The binder, a nanobody, covers a mostly helical surface of the antitoxin component of a Lactobacillales toxin-antitoxin system, together with an adjoining acidic loop. Every statement about binding is a prediction from a modelled interface: structures and outcomes are computed, not measured.

Target sequence: MVNFKEELMELLVDLLGILSEHKQRHNVNYFIETLKNMIAIIQNIENLEIPNECIEQLRKMYKSMFFPRDGLSDFYILDSDATYMTKCNTQFSSLLNRIDALLEE

Starting binder sequence: QVQLQESGGGLVQAGGSLRLSCAASGSNFVIVYMGWYRQAPGKEREQVAGINSRGLPKYADSVKGRFTISRDNDTVYLQMNSLKPEDTAVYYCAAEVVILTPDAEYESYWGQGTQVTVSS

Predicted complex (target, then binder):
Amino acid sequence: MVNFKEELMELLVDLLGILSEHKQRHNVNYFIETLKNMIAIIQNIENLEIPNECIEQLRKMYKSMFFPRDGLSDFYILDSDATYMTKCNTQFSSLLNRIDALLEE
Amino acid sequence: QVQLQESGGGLVQAGGSLRLSCAASGSNFVIVYMGWYRQAPGKEREQVAGINSRGLPKYADSVKGRFTISRDNDTVYLQMNSLKPEDTAVYYCAAEVVILTPDAEYESYWGQGTQVTVSS
Repeated sequence: MVNFKEELMELLVDLLGILSEHKQRHNVNYFIETLKNMIAIIQNIENLEIPNECIEQLRKMYKSMFFPRDGLSDFYILDSDATYMTKCNTQFSSLLNRIDALLEE
Repeated sequence: QVQLQESGGGLVQAGGSLRLSCAASGSNFVIVYMGWYRQAPGKEREQVAGINSRGLPKYADSVKGRFTISRDNDTVYLQMNSLKPEDTAVYYCAAEVVILTPDAEYESYWGQGTQVTVSS
């Protein structure tokens, strides 16, 4: 059974990978840098559990990526295969929602 | 510092099947995408199939319905059925990974290739 810290790390790494694979412009750079910093915070926690102060910091960092018009919720994965593109973006949205749910708990 | 080890290539008659495997090894990495590519003599390398970290597969039109990609942790498989002489090529495994250093680097790695030959 995956604990909270392990699940959050896995999801953040997955998100970093997706954004790195589909990077385009400076808006992606902010997301990538923010995710790298969040991962670093989790990596430096020696305990199995994340302290509440760190969770609040991670939550603020995560939410900072959802600014209007060019934020993470407006990011869209493009592919010439329309069926693949739709499924890929559905997975992306589910990933964002799961991270948000973990950080709001 | 990820190494990819391919296996499963060989010679097969048209209509036959082969199963390719690619195992990733190393330390402190997470694979976010794995794929199979092929290159026939005199042609450009093309993607055959890929699978992302969430298990979503993608296939080239020329192999849809005949090839199946699957993933088990850091190993990816390509089941190739109903093989045709046109499938003859060197098949390469590739992985896109995040290296879990303090800076979380994104890197791409390739295998050395395995020959698949389909005789008529």

Numbering is sequential along each chain and follows no antibody scheme. Each round mutates the parent sequence, the best design so far, and is compared with it.

In round 1, L56Y in CDR2 seems to hurt predicted binding. The leucine rests against target Y84, K87, C88 and Q91, whereas the tyrosine variant cannot be placed reliably. The larger ring may fit this patch poorly.

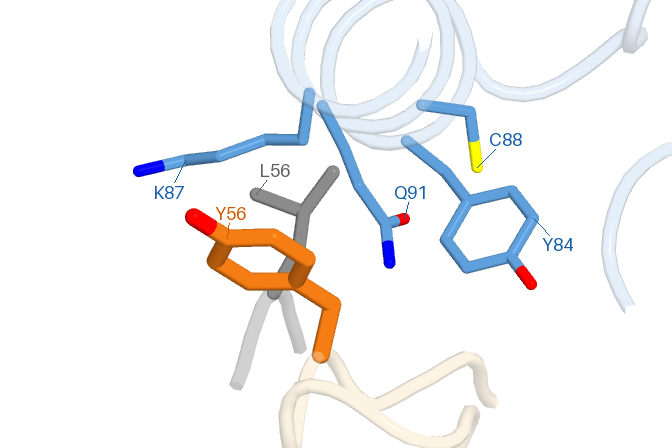
L56Y, with the old side chain in gray, the new one in orange, and target Y84, K87, C88 and Q91 in blue. Throughout, dashed lines are the polar contacts of just the one model drawn; some don't hold up in repeat predictions, and the text doesn't count them.

Following K58T in round 2, predicted affinity decreases. This CDR2 lysine forms a salt bridge with target D79 and lies against Y84. The variant's pose is uncertain, but a short, neutral threonine presumably cannot replace the charge pair.

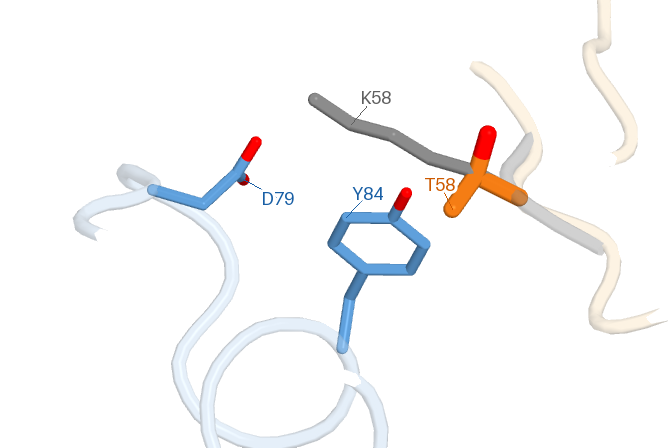
K58T laid onto the earlier design's pose, with target D79 and Y84.

Round 3 introduces L56I, and the computed outcome is a decline in binding. No dependable pose emerges. Isoleucine matches leucine in size but branches nearer the backbone, so shape may matter in the patch around target Y84.

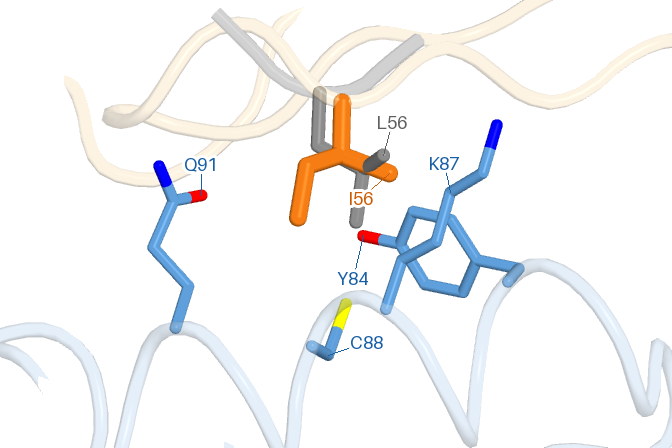
L56I beside target Y84, K87, C88 and Q91.

With K58R installed in round 4, the nanobody is predicted to be a superior binder. Arginine retains the contacts with target D79 and Y84, fits more closely against D79 and adds a hydrogen bond to S80. Its broad guanidinium group probably suits the acidic loop, outweighing the loss of binder R54's backbone hydrogen bond to target Q91. K58R is carried forward.

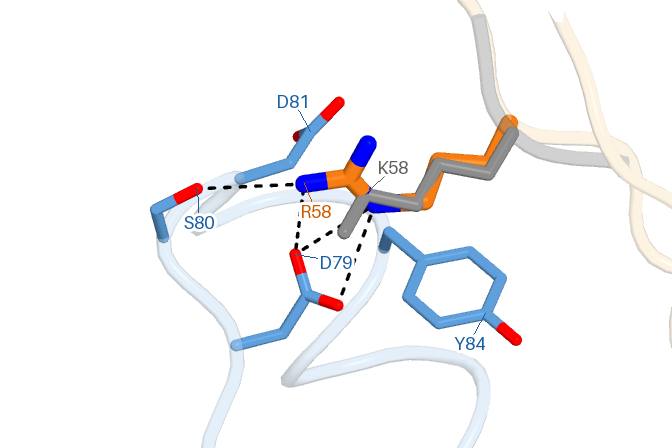
K58R beside target D79, S80, D81 and Y84.

According to the model, L56E in round 5 likely diminishes binding greatly. The variant has no trustworthy pose. Putting a carboxylate where leucine meets target Y84 and C88 probably costs both nonpolar contact and favorable hydration.

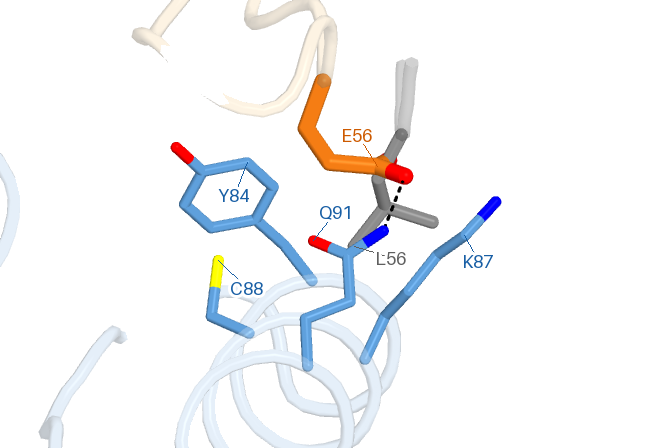
L56E beside target Y84, K87, C88 and Q91.

In round 6, L56Y with L100S seems to hurt predicted binding severely. The parent sequence has L56 against the target Y84 patch and a backbone hydrogen bond from L100, in CDR3, to target Q43. The variant's placement is unresolved. Tyrosine was already unfavorable alone, and the serine's share is not isolated.

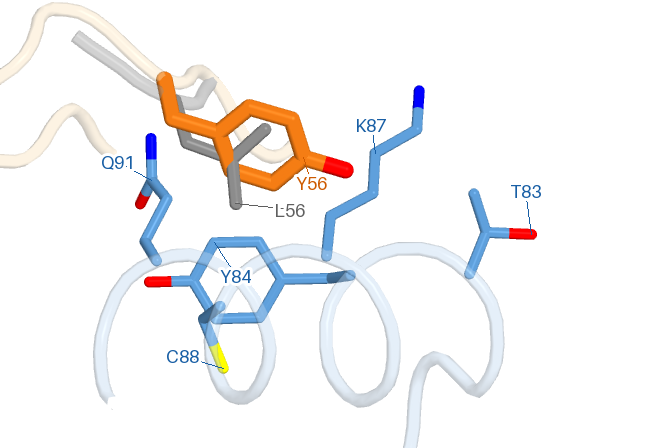
L56Y laid onto the earlier design's pose, with target T83, Y84, K87, C88 and Q91.

Following V30R and E96H in round 7, predicted affinity increases. In CDR1, R30 keeps the valine's contact with target V13 and extends to E10. In CDR3, E96 had no stable partner, whereas H96 touches and hydrogen-bonds to target E21. Binder Y106 also gains a hydrogen bond to E21, and R54 recovers its bond to target Q91. Adding a positive charge and removing a negative one plausibly suits this acidic helix, although neither mutation can be credited alone. Both are carried forward.

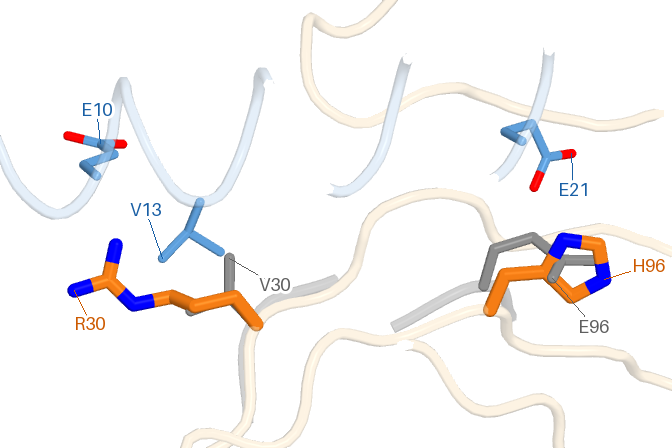
V30R and E96H beside target E10, V13 and E21.

Round 8 combines V32F and L56I, and computed binding declines. F32 extends the valine's contact with target G17 to I18 and E21, but I56 no longer reaches target C88. Binder R54 loses its backbone bond to target Q91, and binder H96 its packing against E21. Isoleucine may be responsible, given round 3, but the phenylalanine could contribute.

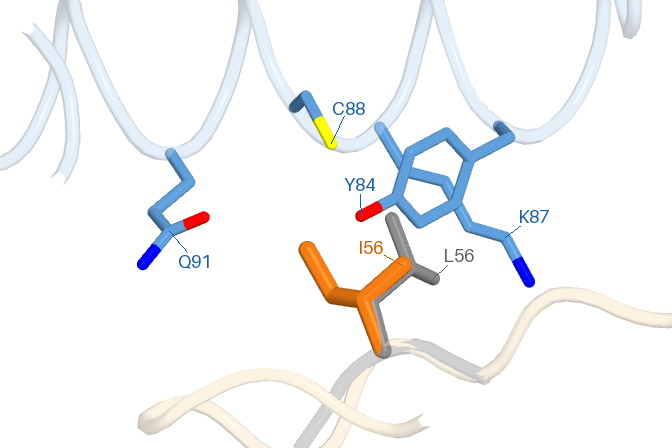
L56I beside target Y84, K87, C88 and Q91.

With R54Q installed in round 9, the nanobody is expected to be an equivalent binder. Glutamine trades the salt bridge with target D14 for a hydrogen bond and still touches Q91, though without the backbone bond. A charge here therefore seems dispensable. The parent sequence keeps R54.

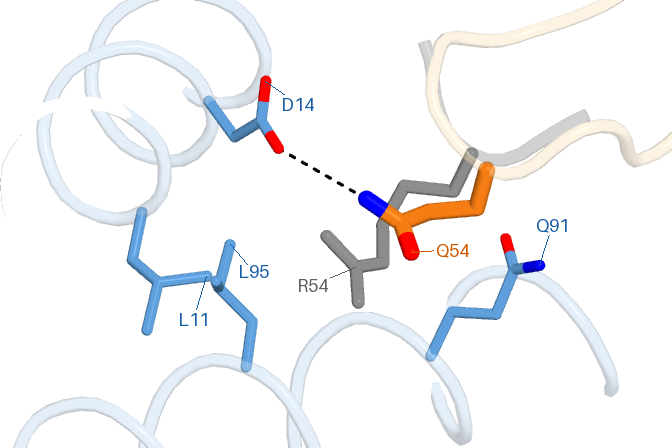
R54Q beside target L11, D14, Q91 and L95.

The model suggests that H96Y in round 10 diminishes binding. Tyrosine finds no lasting partner in place of the histidine's contacts with target E21, and binder Y106 also loses its hydrogen bond to that glutamate. The smaller imidazole probably positions its donor better.

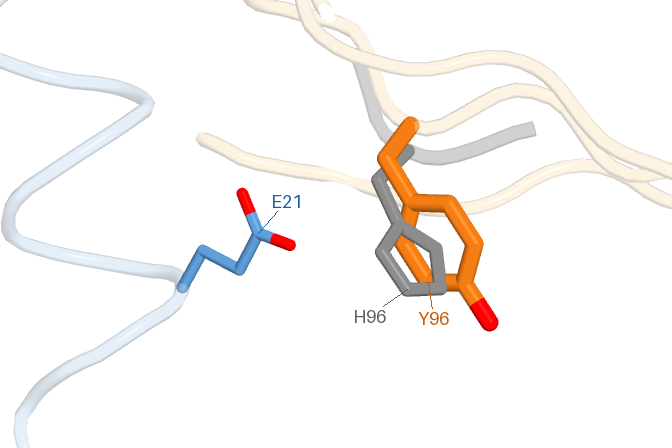
H96Y beside target E21.

In round 11, Y33L with L56I seems neutral for predicted binding, and neither is kept. Binder Y33 only grazes target E21, while L33 grazes E21 and Y84. I56 again misses target C88, binder R54 loses its backbone bond to Q91, and binder H96 disengages from E21. The contacts do not explain why these losses are tolerated.

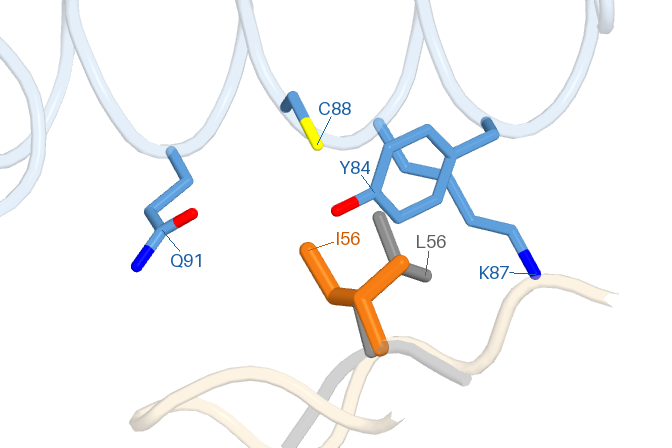
L56I beside target Y84, K87, C88 and Q91.

Following R54H and E105D in round 12, predicted affinity is maintained. Like glutamine, H54 hydrogen-bonds to target D14 in place of the salt bridge and stays against Q91. The shorter D105 preserves the glutamate's salt bridge with target K36. Both appear to be adequate substitutes, and the parent sequence stands.

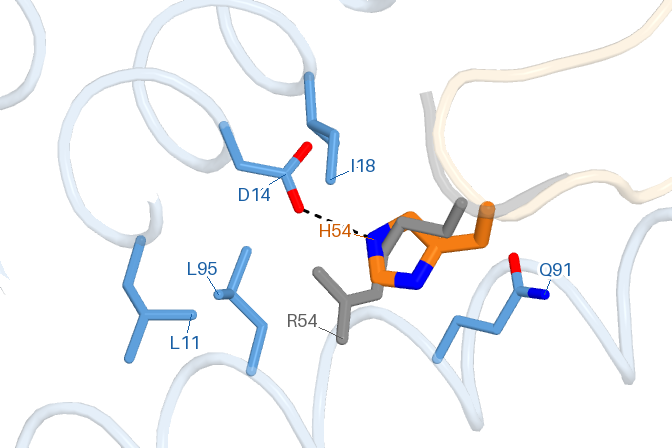
R54H beside target L11, D14, I18, Q91 and L95.

Round 13 introduces S53A and R54P, and the computed outcome is weaker binding. A53 rests against target D14, which the serine only brushed, and binder Y33 gains contact with target E21. P54 still touches target Q91 but lacks the backbone bond to it and any bond to D14. Lost polar contacts or a constrained CDR2 backbone may be the cause, although the two mutations are not separated.

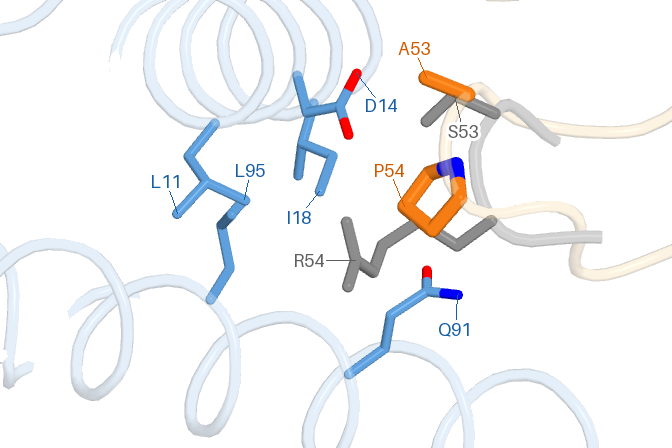
R54P and S53A beside target L11, D14, I18, Q91 and L95.

With S53D installed in round 14, the nanobody is predicted to bind about equally well. Aspartate replaces a marginal contact with a like charge near target D14, and binder R54 and L56 lose, respectively, their backbone bond and packing with target Q91. A new salt bridge from binder R30 to D14 may compensate. S53 is retained.

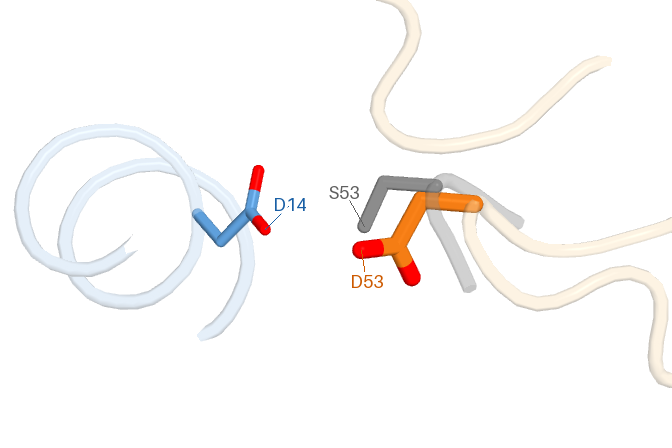
S53D beside target D14.

According to the model, R58K with L100I in round 15 likely has no net effect on binding. Lysine keeps the salt bridge with target D79 but gives up the bond to S80. I100 lies against target V13 and Q43 in place of the leucine's backbone bond to Q43. Given round 4, the added packing may offset a loss at the loop. Neither mutation is adopted.

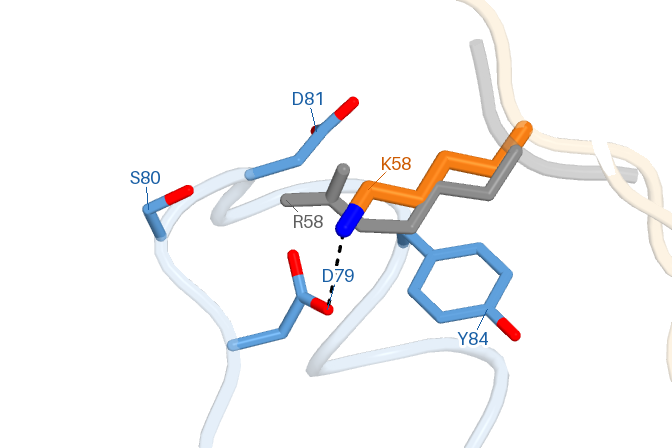
R58K beside target D79, S80, D81 and Y84.

In round 16, V98L seems to leave predicted binding unchanged. Leucine adds target G17 to the valine's contacts with V13 and L16, and binder V32 now meets target E21. Valine apparently covers this nonpolar stretch well enough, and it stays.

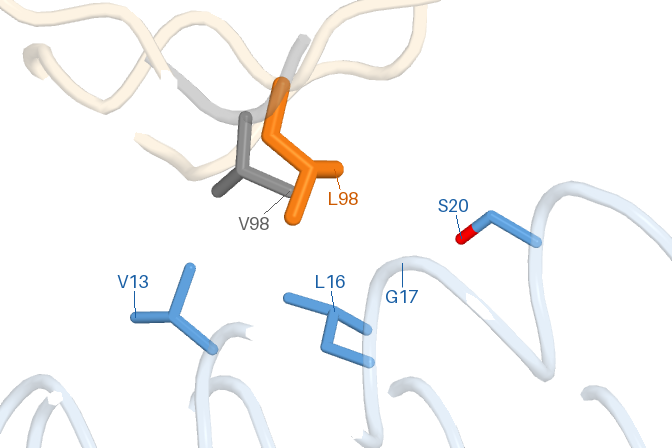
V98L beside target V13, L16, G17 and S20.

Following L100Y in round 17, predicted affinity holds steady. Tyrosine keeps the backbone bond to target Q43 and adds packing against V13 and Q43, while binder R30 forms a salt bridge with target D14. Why these additions bring no gain is unclear, and the parent sequence is unchanged.

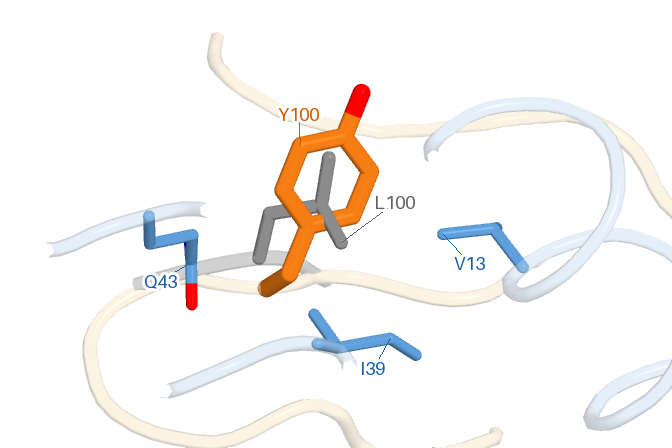
L100Y beside target V13, I39 and Q43.

Round 18 introduces N28T in CDR1, and computed binding improves. Neither residue makes a persistent contact with the target. Binder V32 gains contact with target E21, but it did so without benefit in round 16, so the contacts do not explain the result. An indirect effect on loop shape is possible. N28T is carried forward.

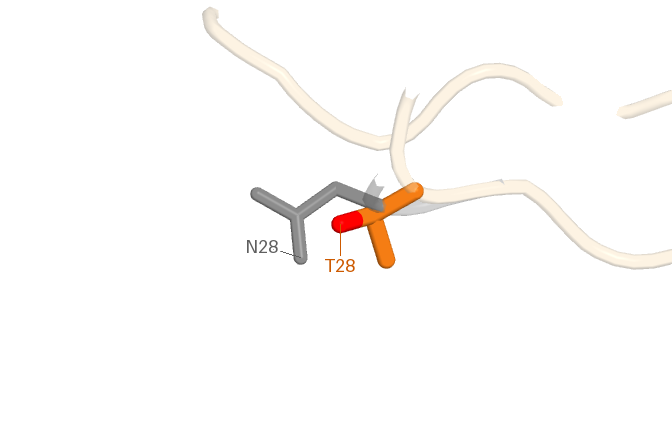
N28T, with no target residue close enough to be drawn.

With N52V installed in round 19, the nanobody is predicted to be a far inferior binder. Valine cannot make the asparagine's hydrogen bond to target Q91 and instead touches I18, E21 and H22. Binder R30 trades target E10 for a salt bridge with E6, binder Y33 replaces V32 against target E21, and binder S53 bonds to the backbone of target D14. R54 loses its backbone bond to target Q91. Such widespread shifts suggest that N52 helps hold the binder in register, and it is retained.

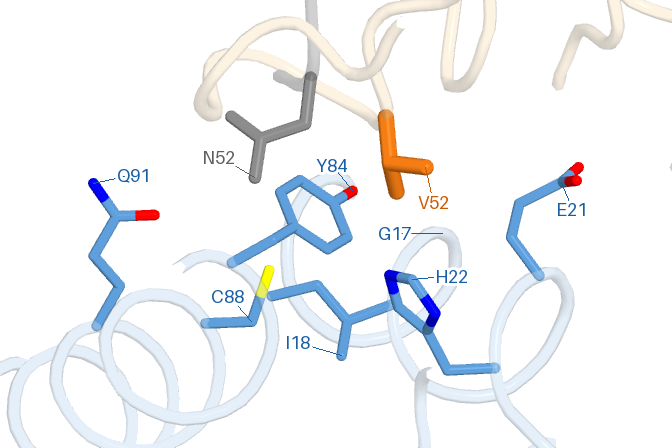
N52V beside target I18, E21, H22 and Q91.

The best design carries N28T, V30R, K58R and E96H. It is predicted to bind far better than the starting design, and its interface is modelled with confidence.

Final binder sequence: QVQLQESGGGLVQAGGSLRLSCAASGSTFRIVYMGWYRQAPGKEREQVAGINSRGLPRYADSVKGRFTISRDNDTVYLQMNSLKPEDTAVYYCAAHVVILTPDAEYESYWGQGTQVTVSS

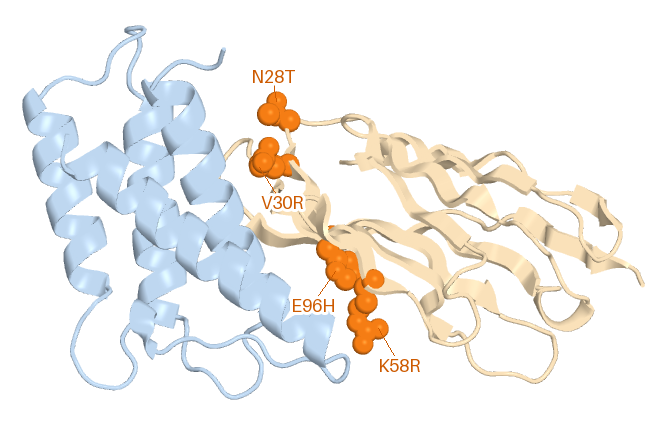
The whole final complex, with the target in pale blue, the binder in pale orange and the side chains that differ from the start as orange spheres.

The predictions favor a binder whose CDR2 offers asparagine at 52 for target Q91, leucine at 56 for the patch around target Y84 and C88, and a long cation at 58, preferably arginine, for target D79 and S80. Framework K64 pairs with target D81 in the same loop. Along the acidic helix, they favor arginine at 30 together with histidine at 96, reaching target E10, D14 and E21, with binder Y106 also bonding to E21. Threonine is preferred at 28, despite making no steady contact.

Other binder positions look more permissive. Position 54 accepts arginine, glutamine or histidine as a donor to target D14, 105 accepts either acid opposite target K36, and 98 and 100 tolerate other hydrophobic side chains without clear gain. The predictions argue against valine at 52, threonine at 58, tyrosine at 96, the S53A and R54P pair, and glutamate, tyrosine or, less consistently, isoleucine at 56.